A methionine at the very beginning of the target chain offers its flexible, nonpolar side chain to several strands of a 76-residue minibinder. The target is FabG, the 3-oxoacyl-(acyl-carrier-protein) reductase of fatty acid synthesis.

Target sequence: MIRLAAERMSAGAPNAEGERGVIVSTASIAAYDGQIGQAAYAASKGGIVGMTLPIARELARSGIRVVTIAPGIFETPMMAALPKEAQESLGKMVPFPPRLGRPAEFASLVAEIVRNPMLNGEVIRLDGAIRMAPK

Starting binder: QDAFDLAAEIFSDADGNPVPPFDLTPDDYEVERDGSLVAAVARLDEDSDLVIMLDADDDTLLIAVQRGANGPFRLR

Computed backbone of the complex, before any changes:
Amino acid sequence: MIRLAAERMSAGAPNAEGERGVIVSTASIAAYDGQIGQAAYAASKGGIVGMTLPIARELARSGIRVVTIAPGIFETPMMAALPKEAQESLGKMVPFPPRLGRPAEFASLVAEIVRNPMLNGEVIRLDGAIRMAPK
Amino acid sequence: QDAFDLAAEIFSDADGNPVPPFDLTPDDYEVERDGSLVAAVARLDEDSDLVIMLDADDDTLLIAVQRGANGPFRLR
């Protein structure tokens, strides 16, 4: 996907600051805190983390930035299907704020990455300082 | 499909209202499919498009902003 997006953006004209686009990849905190049973998932998300800086450096000549978000535990349709007690229990694992992350908080970080050109080649955990237990 | 539902939820709430700071609803997106790839594209401002890309085969999500006025982002 990143190569496809970069190809399409490289065909366009840059803006007044020389930027053709910005790409925000989505990893997971599982890249860092992978649990028992998540080896393949953690490897997949770890790959996204590891490629962020080299791809950002390769695309810099095209005026394309690349930043990765590694979200923690967020409100999703799948999560919303769980009993409220289960959702609250998961939220208590987050040091602060002791709740699930909200879609607007993810969107806010994406917007900051879009508007702030000095954010490039970085991976940002957005997780309330959670560190996942082994199980 | 689950990854597309997640991407749509990032920038719109369950009632279809925009999620700040973006002012976009599900109706603002045009969706293109090419094999396992899905792209939802919306006009972000007069000079930019917001692109949400999903690969249903490996459940990867990418969000991009394309600068420039040369027409909408296309998979094909």
């Amino acid at each position: 996907m990143i190569r496809l997006a970069a190809e399409r953006m490289s065909a366009g004209a840059p803006n007044a600051e020389g930027e053709r686009g910005v790409i925000v990849s989505t990893a997971s905190i599982a890249a860092y805190d992978g649990q028992i049973g998540q080896a393949a998932y953690a490897a997949s998300k770890g790959g996204i983390v590891g490629m962020t800086l080299p791809i950002a450096r390769e695309l810099a000549r095209s005026g394309i930035r690349v930043v990765t978000i590694a979200p923690g535990i967020f409100e999703t349709p799948m999560m919303a299907a769980l009993p409220k007690e289960a959702q609250e229990s998961l939220g208590k694992m987050v040091p602060f704020p002791p709740r699930l992350g909200r879609p607007a908080e993810f969107a806010s970080l994406v917007a900051e990455i879009v508007r702030n050109p000095m954010l490039n080649g970085e991976v940002i955990r957005l997780d309330g300082a959670i560190r996942m237990a082994p199980k | 499909q689950d990854a597309f539902d997640l991407a749509a939820e990032i920038f719109s709430d369950a009632d279809g209202n925009p999620v700040p700071p973006f002012d976009l609803t599900p109706d603002d997106y045009e969706v293109e499919r090419d094999g396992s790839l899905v792209a939802a594209v919306a006009r972000l401002d007069e000079d930019s498009d917001l692109v949400i890309m999903l690969d249903a085969d490996d459940d990867t999500l990418l969000i991009a902003v394309q600068r420039g006025a040369n027409g909408p982002f296309r998979l094909r």

The binder's fourth strand pairs with the target strand spanning V22 to T26, while its first helix and the following loop rest on the target helix around F106 and A107. All structures here are modelled, and every effect is computed from the predicted interface rather than measured. Substitutions are always in the binder, and each design builds on the current lead, initially the starting sequence.

## Design 1: position 60

T60→D is predicted to be very harmful. The threonine, on the fourth strand, lies against target M1, and with aspartate no reliable complex emerges. A charge beside that nonpolar side chain is probably costly.

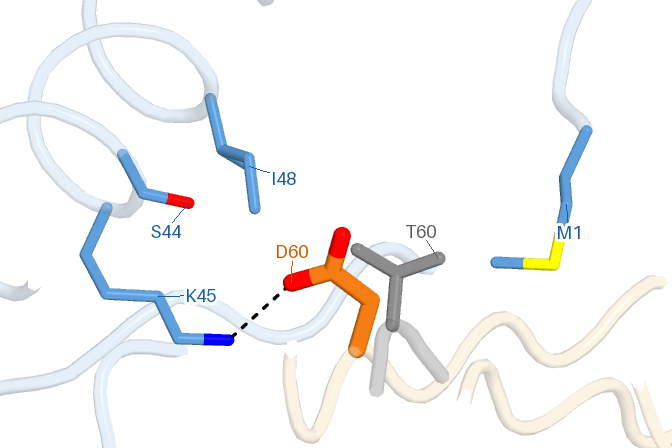
T60→D near target M1, S44, K45 and I48, with the old side chain gray, the new one orange and target residues blue. Dashes in these pictures mark polar contacts in a single prediction; the text follows the consensus of the predictions, so the two can differ.

## Design 2: positions 9, 65 and 70

With E9→I, V65→F and N70→L, predicted affinity decreases sharply. Helix position 9 moves from target P77 to T76 and P103, and the loop leucine meets target R8, A11 and G12. Binder F65 preserves strand pairing but no longer packs against target V22. Its ring may be too bulky, although the blame cannot be divided.

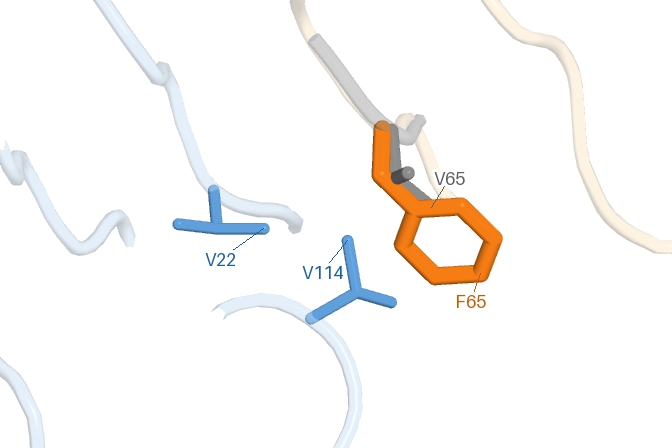
V65→F beside target V22 and V114.

## Design 3: positions 54, 55 and 59

L54→F, D55→L and D59→W are together predicted to diminish binding. Third-strand position 55 loses most of its contact with target M1, while the new rings only graze target M1 and K45, as their predecessors do. The added hydrophobic surface finds little to cover.

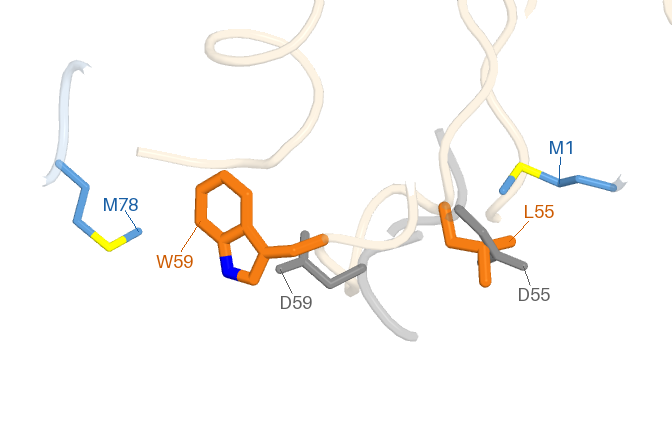
D55→L and D59→W, with target M1 and M78.

## Design 4: positions 37 and 75

L37→W with L75→W is predicted to be tolerated, without displacing the current lead. Second-strand position 37 trades target M1 for L4, loop position 75 loses its backbone hydrogen bond to target R8, and binder I10 leaves target F106. The new packing may offset these losses.

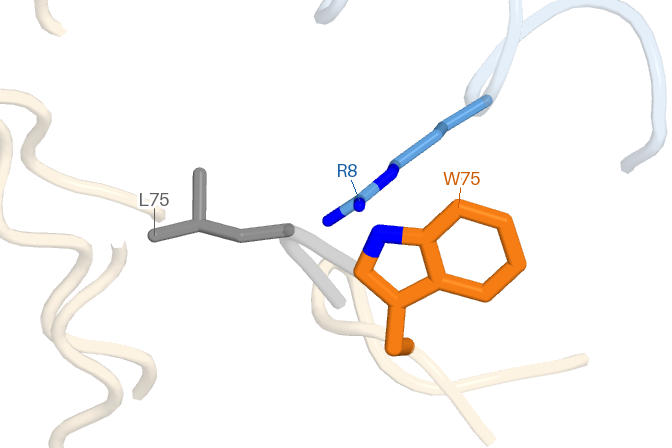
L75→W near target R8, with the old binder overlaid on the new pose.

## Design 5: position 53

Computed binding goes down steeply with M53→E. The third-strand methionine nestles against target M1 and L4, whereas the variant cannot be placed with confidence. This nonpolar patch probably cannot repay a carboxylate for shedding its water.

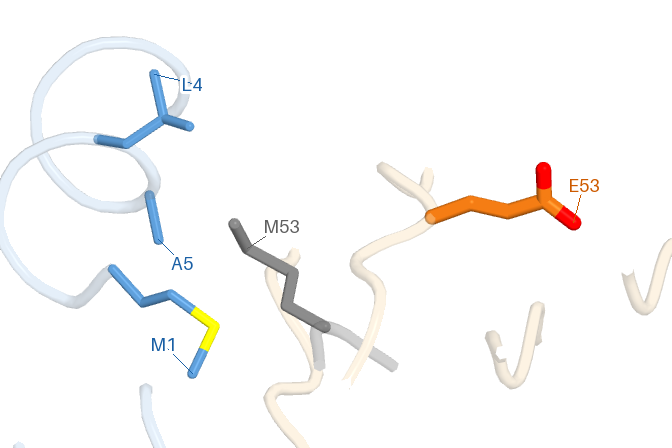
M53→E overlaid on the earlier pose, with target M1, L4 and A5.

## Design 6: positions 9, 29 and 62

E9→S, Y29→F and L62→V are predicted to boost binding, and this becomes the current lead. Serine gives up target P77 and just brushes P103, and loop position 29 stays off the interface. Fourth-strand valine retains target M1 but loses I2 and I23. These thinner contacts do not explain the gain.

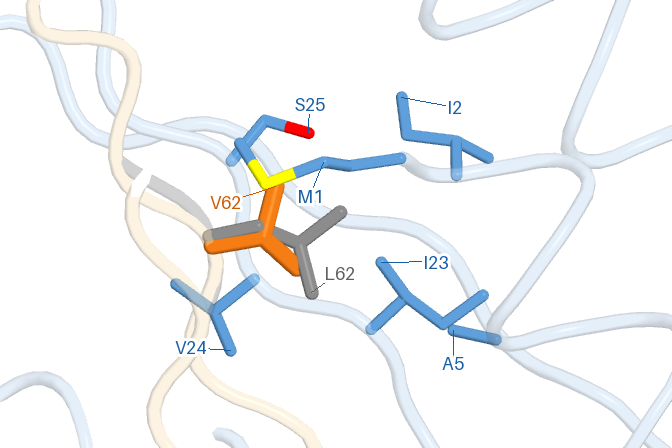
L62→V among target M1, I2, A5 and I23 to S25.

## Design 7: position 53

Predicted affinity increases with M53→L, which is carried forward. Leucine keeps target M1 while releasing L4. Elsewhere, binder D5 gains packing against target T76, and binder P21 loses target A111. Unlike glutamate, leucine keeps this position nonpolar, and being less flexible than methionine, it may cost less to immobilize.

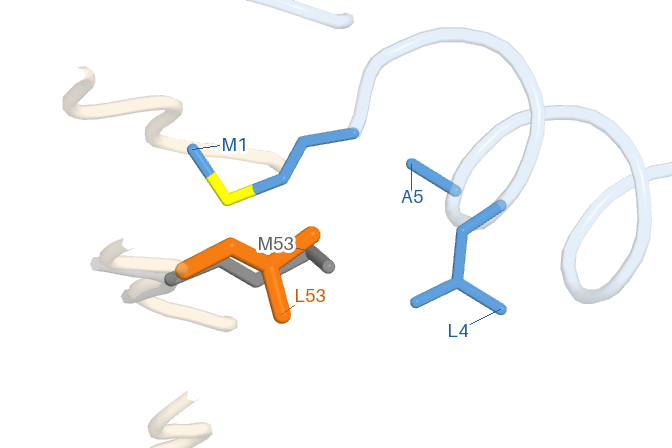
M53→L beside target M1, L4 and A5.

## Design 8: position 5

D5→E is predicted to be harmful. From the first helix, aspartate hydrogen-bonds to target T76 and the backbone of M78, but glutamate makes no lasting contact. Since the charge is unchanged, the extra methylene probably carries the carboxylate past its partners.

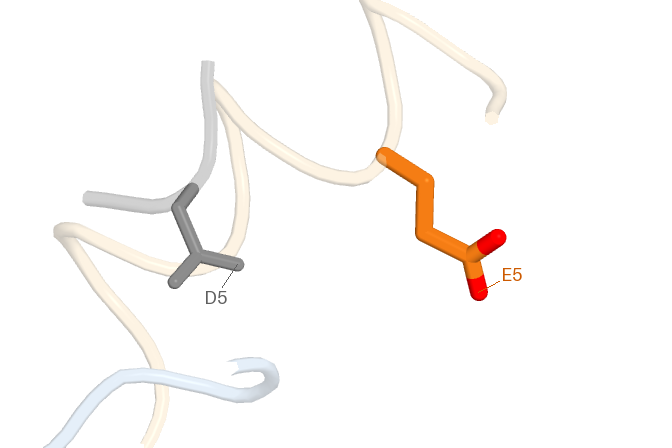
D5→E, with the old binder overlaid on the new pose and no target residue close enough to draw.

## Design 9: position 9

With S9→I, computed binding goes down markedly. Serine touches only target P103, while isoleucine also reaches F74, T76 and F106. However, binder D5, L6 and P21 lose their packing against target M78, F106 and S108, respectively. A side chain branched next to the backbone may sit awkwardly in this helix and displace its neighbours.

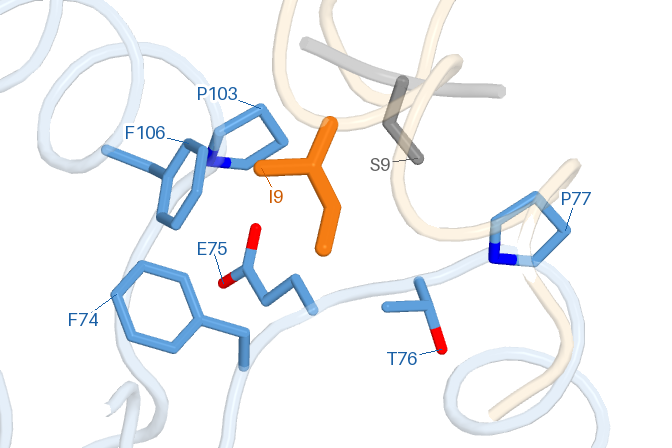
S9→I among target F74 to P77, P103 and F106.

## Design 10: positions 5, 22 and 61

The combination of D5→A, F22→M and L61→I is predicted to be severely damaging. Alanine forfeits the hydrogen bonds to target T76 and M78, and methionine abandons the loop's hold on target A107, V110 and A111. Isoleucine keeps the backbone bonds to target T26 but not the packing. Any of these losses could contribute.

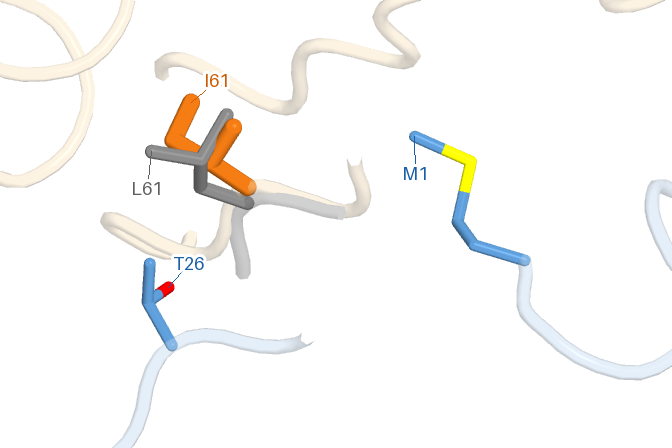
L61→I beside target M1 and T26.

## Design 11: positions 9 and 67

S9→L with R67→F is predicted to be advantageous, and both enter the current lead. Leucine reaches target F74, T76, P103 and F106, as isoleucine does, but generally suits a helix better.

On the fourth strand, phenylalanine gives up arginine's salt bridge to target E19 and hydrogen bond to V114, yet escapes the like charge of target R65. It keeps the backbone pairing with target R20 and extends its packing to N15, G21, V22 and V114. Either substitution, or both, may supply the gain.

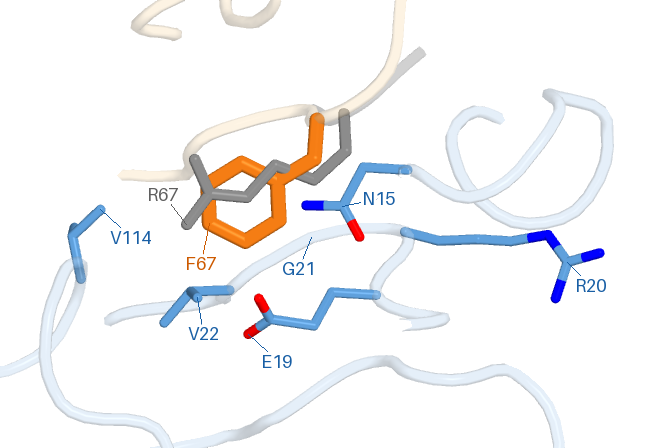
R67→F among target N15, E19 to V22 and V114.

## Design 12: positions 9, 45 and 67

Predicted affinity decreases with L9→S, D45→K and F67→R. The two reversions shrink both patches of packing and return arginine to the vicinity of target R65, albeit with its salt bridge restored. Binder Q1 and D5 also lose hydrogen bonds to target T76. Second-strand position 45 has no stable partner in either form.

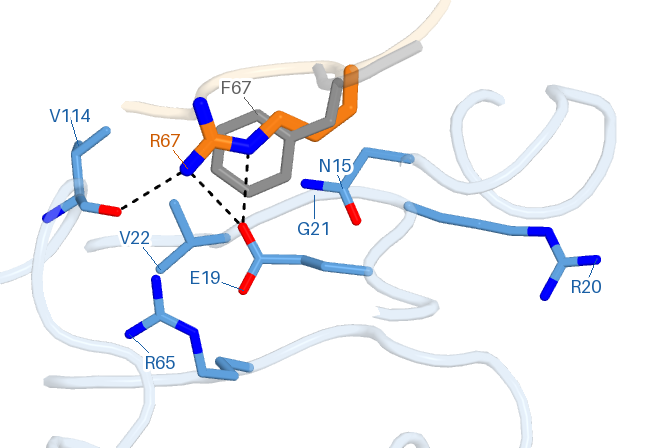
F67→R with nearby target residues, including E19, R65 and V114.

## Design 13: positions 9, 58 and 67

L9→S, D58→T and F67→R are predicted to diminish binding. Serine retains only target P103, arginine covers less surface than the ring, and the loop threonine merely skims target K45. Two declines with different third substitutions suggest that the shared reversions are responsible.

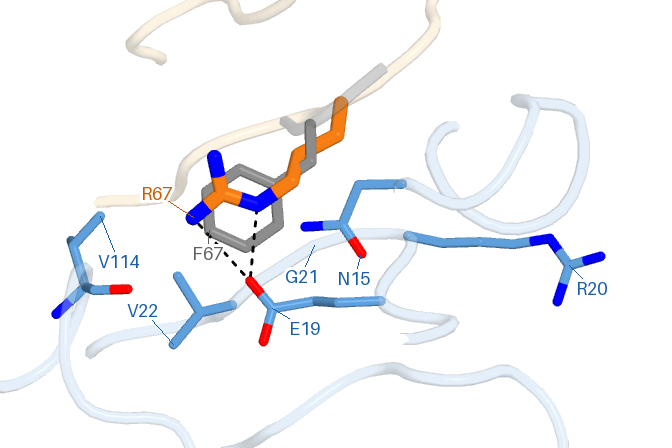
F67→R beside target N15, E19 to V22 and V114.

## Design 14: positions 14, 61 and 67

Computed binding goes far down with A14→L, L61→Y and F67→I. In the current lead, the loop alanine grazes target A80, the leucine rests on target T26, and the phenylalanine covers the patch around target G21. The variant finds no dependable binding arrangement, so the cause remains unclear.

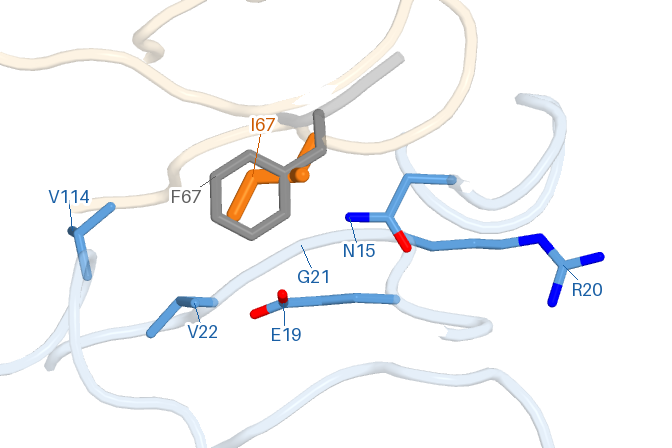
F67→I with target N15, E19 to V22 and V114.

## Design 15: position 36

S36→D is predicted to be harmless but brings no gain, and is not kept. Neither residue steadily engages the target, which probably explains why this loop accepts a charge.

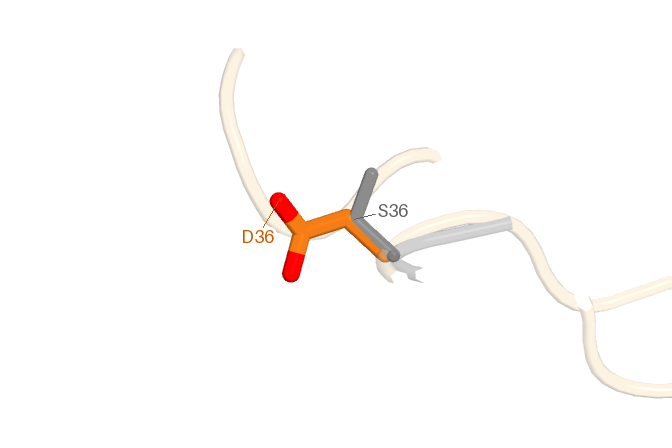
S36→D, with no target residue near enough to show.

## Design 16: positions 61, 66 and 67

With L61→D, Q66→S and F67→H, all on the fourth strand, predicted affinity decreases greatly. Aspartate loses the backbone bonds to target T26, and the binder shifts. Serine still meets target M9, while histidine hydrogen-bonds to target E19 but leaves G21, V22 and V114. Frayed strand pairing and reduced packing are plausible causes.

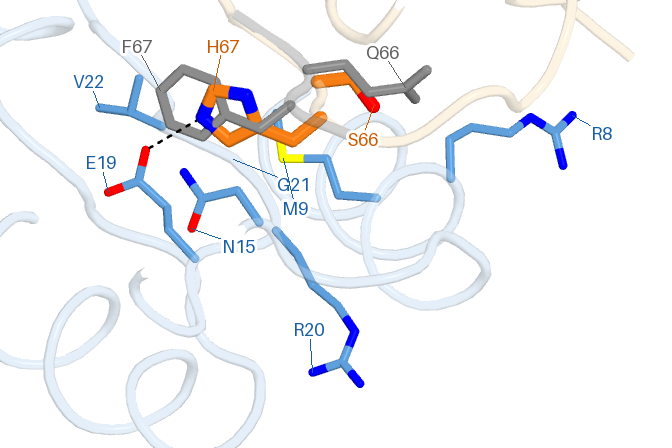
F67→H and Q66→S near target R8, M9, N15 and E19 to V22.

## Design 17: positions 9, 54 and 76

L9→D, L54→P and R76→K are predicted to be highly damaging. Aspartate leaves the patch between target F74 and F106 for P77, and the binder moves, breaking its hydrogen bonds to target T76. Proline, still only brushing target M1, lacks a backbone NH and may distort the third strand. The terminal lysine loses just a glancing contact with target R8.

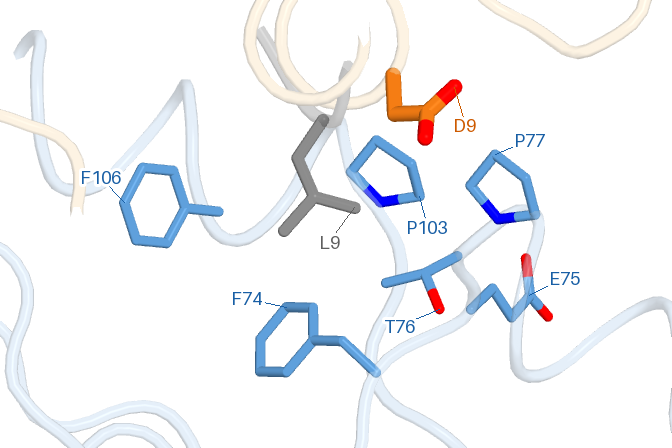
L9→D with target F74 to P77, P103 and F106.

## Design 18: positions 12, 68 and 70

Computed binding is essentially unchanged by the loop substitutions S12→A, G68→R and N70→D, so the current lead stands. Position 12 still grazes target P103, while the other two withdraw from the target loop around A13. Binder F67 loses target N15 and V114, perhaps offset by a new salt bridge from binder D59 to target K45.

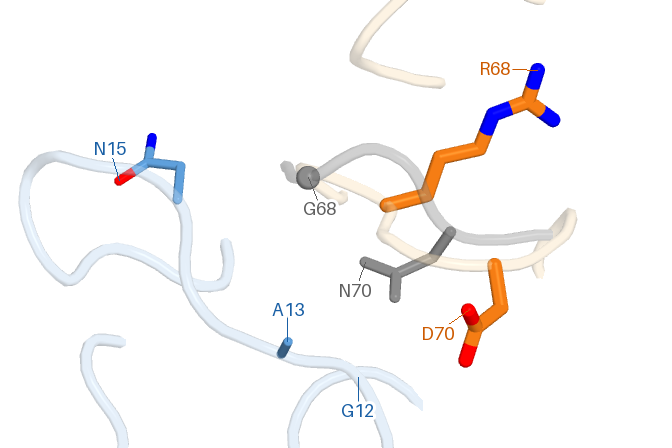
G68→R and N70→D near target G12, A13 and N15.

## What the target wants

Design 11 is the overall best, with predicted affinity far above that of the start. It carries E9→L, Y29→F, M53→L, L62→V and R67→F.

Final sequence: QDAFDLAALIFSDADGNPVPPFDLTPDDFEVERDGSLVAAVARLDEDSDLVILLDADDDTLVIAVQFGANGPFRLR

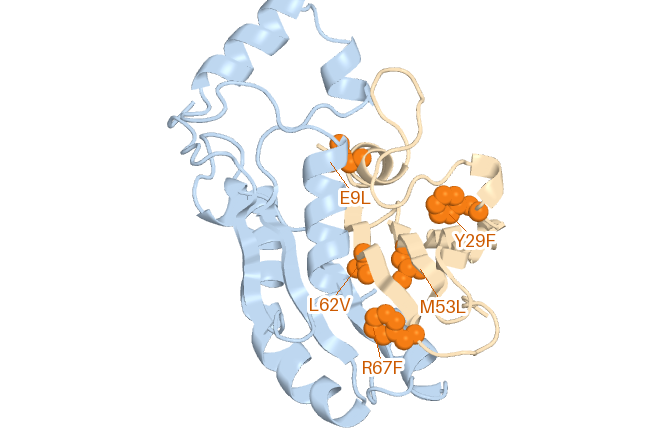
The final complex, with the target pale blue, the binder pale orange and side chains that differ from the start as orange spheres.

The predictions favor a binder that extends the target's sheet, pairing the backbones of binder L61, I63, V65 and F67 with target T26, V24, V22 and R20. Nonpolar side chains surround this seam: binder L53 and V62 meet target M1, and binder I10, P21 and F22 cover the target helix around A107. Leucine at binder position 9 and phenylalanine at 67 are favored as a pair. At binder position 5, the short aspartate suits target T76 and the M78 backbone.

The clearest things to avoid in the binder are negative charge at 53 or 60, glutamate at 5 and isoleucine at 9. Replacing L61 or F22, enlarging V65 and putting proline in the third strand are also suspect, though seen only in combinations. More contacts alone do not ensure stronger predicted binding, and side-chain shape appears to matter as well.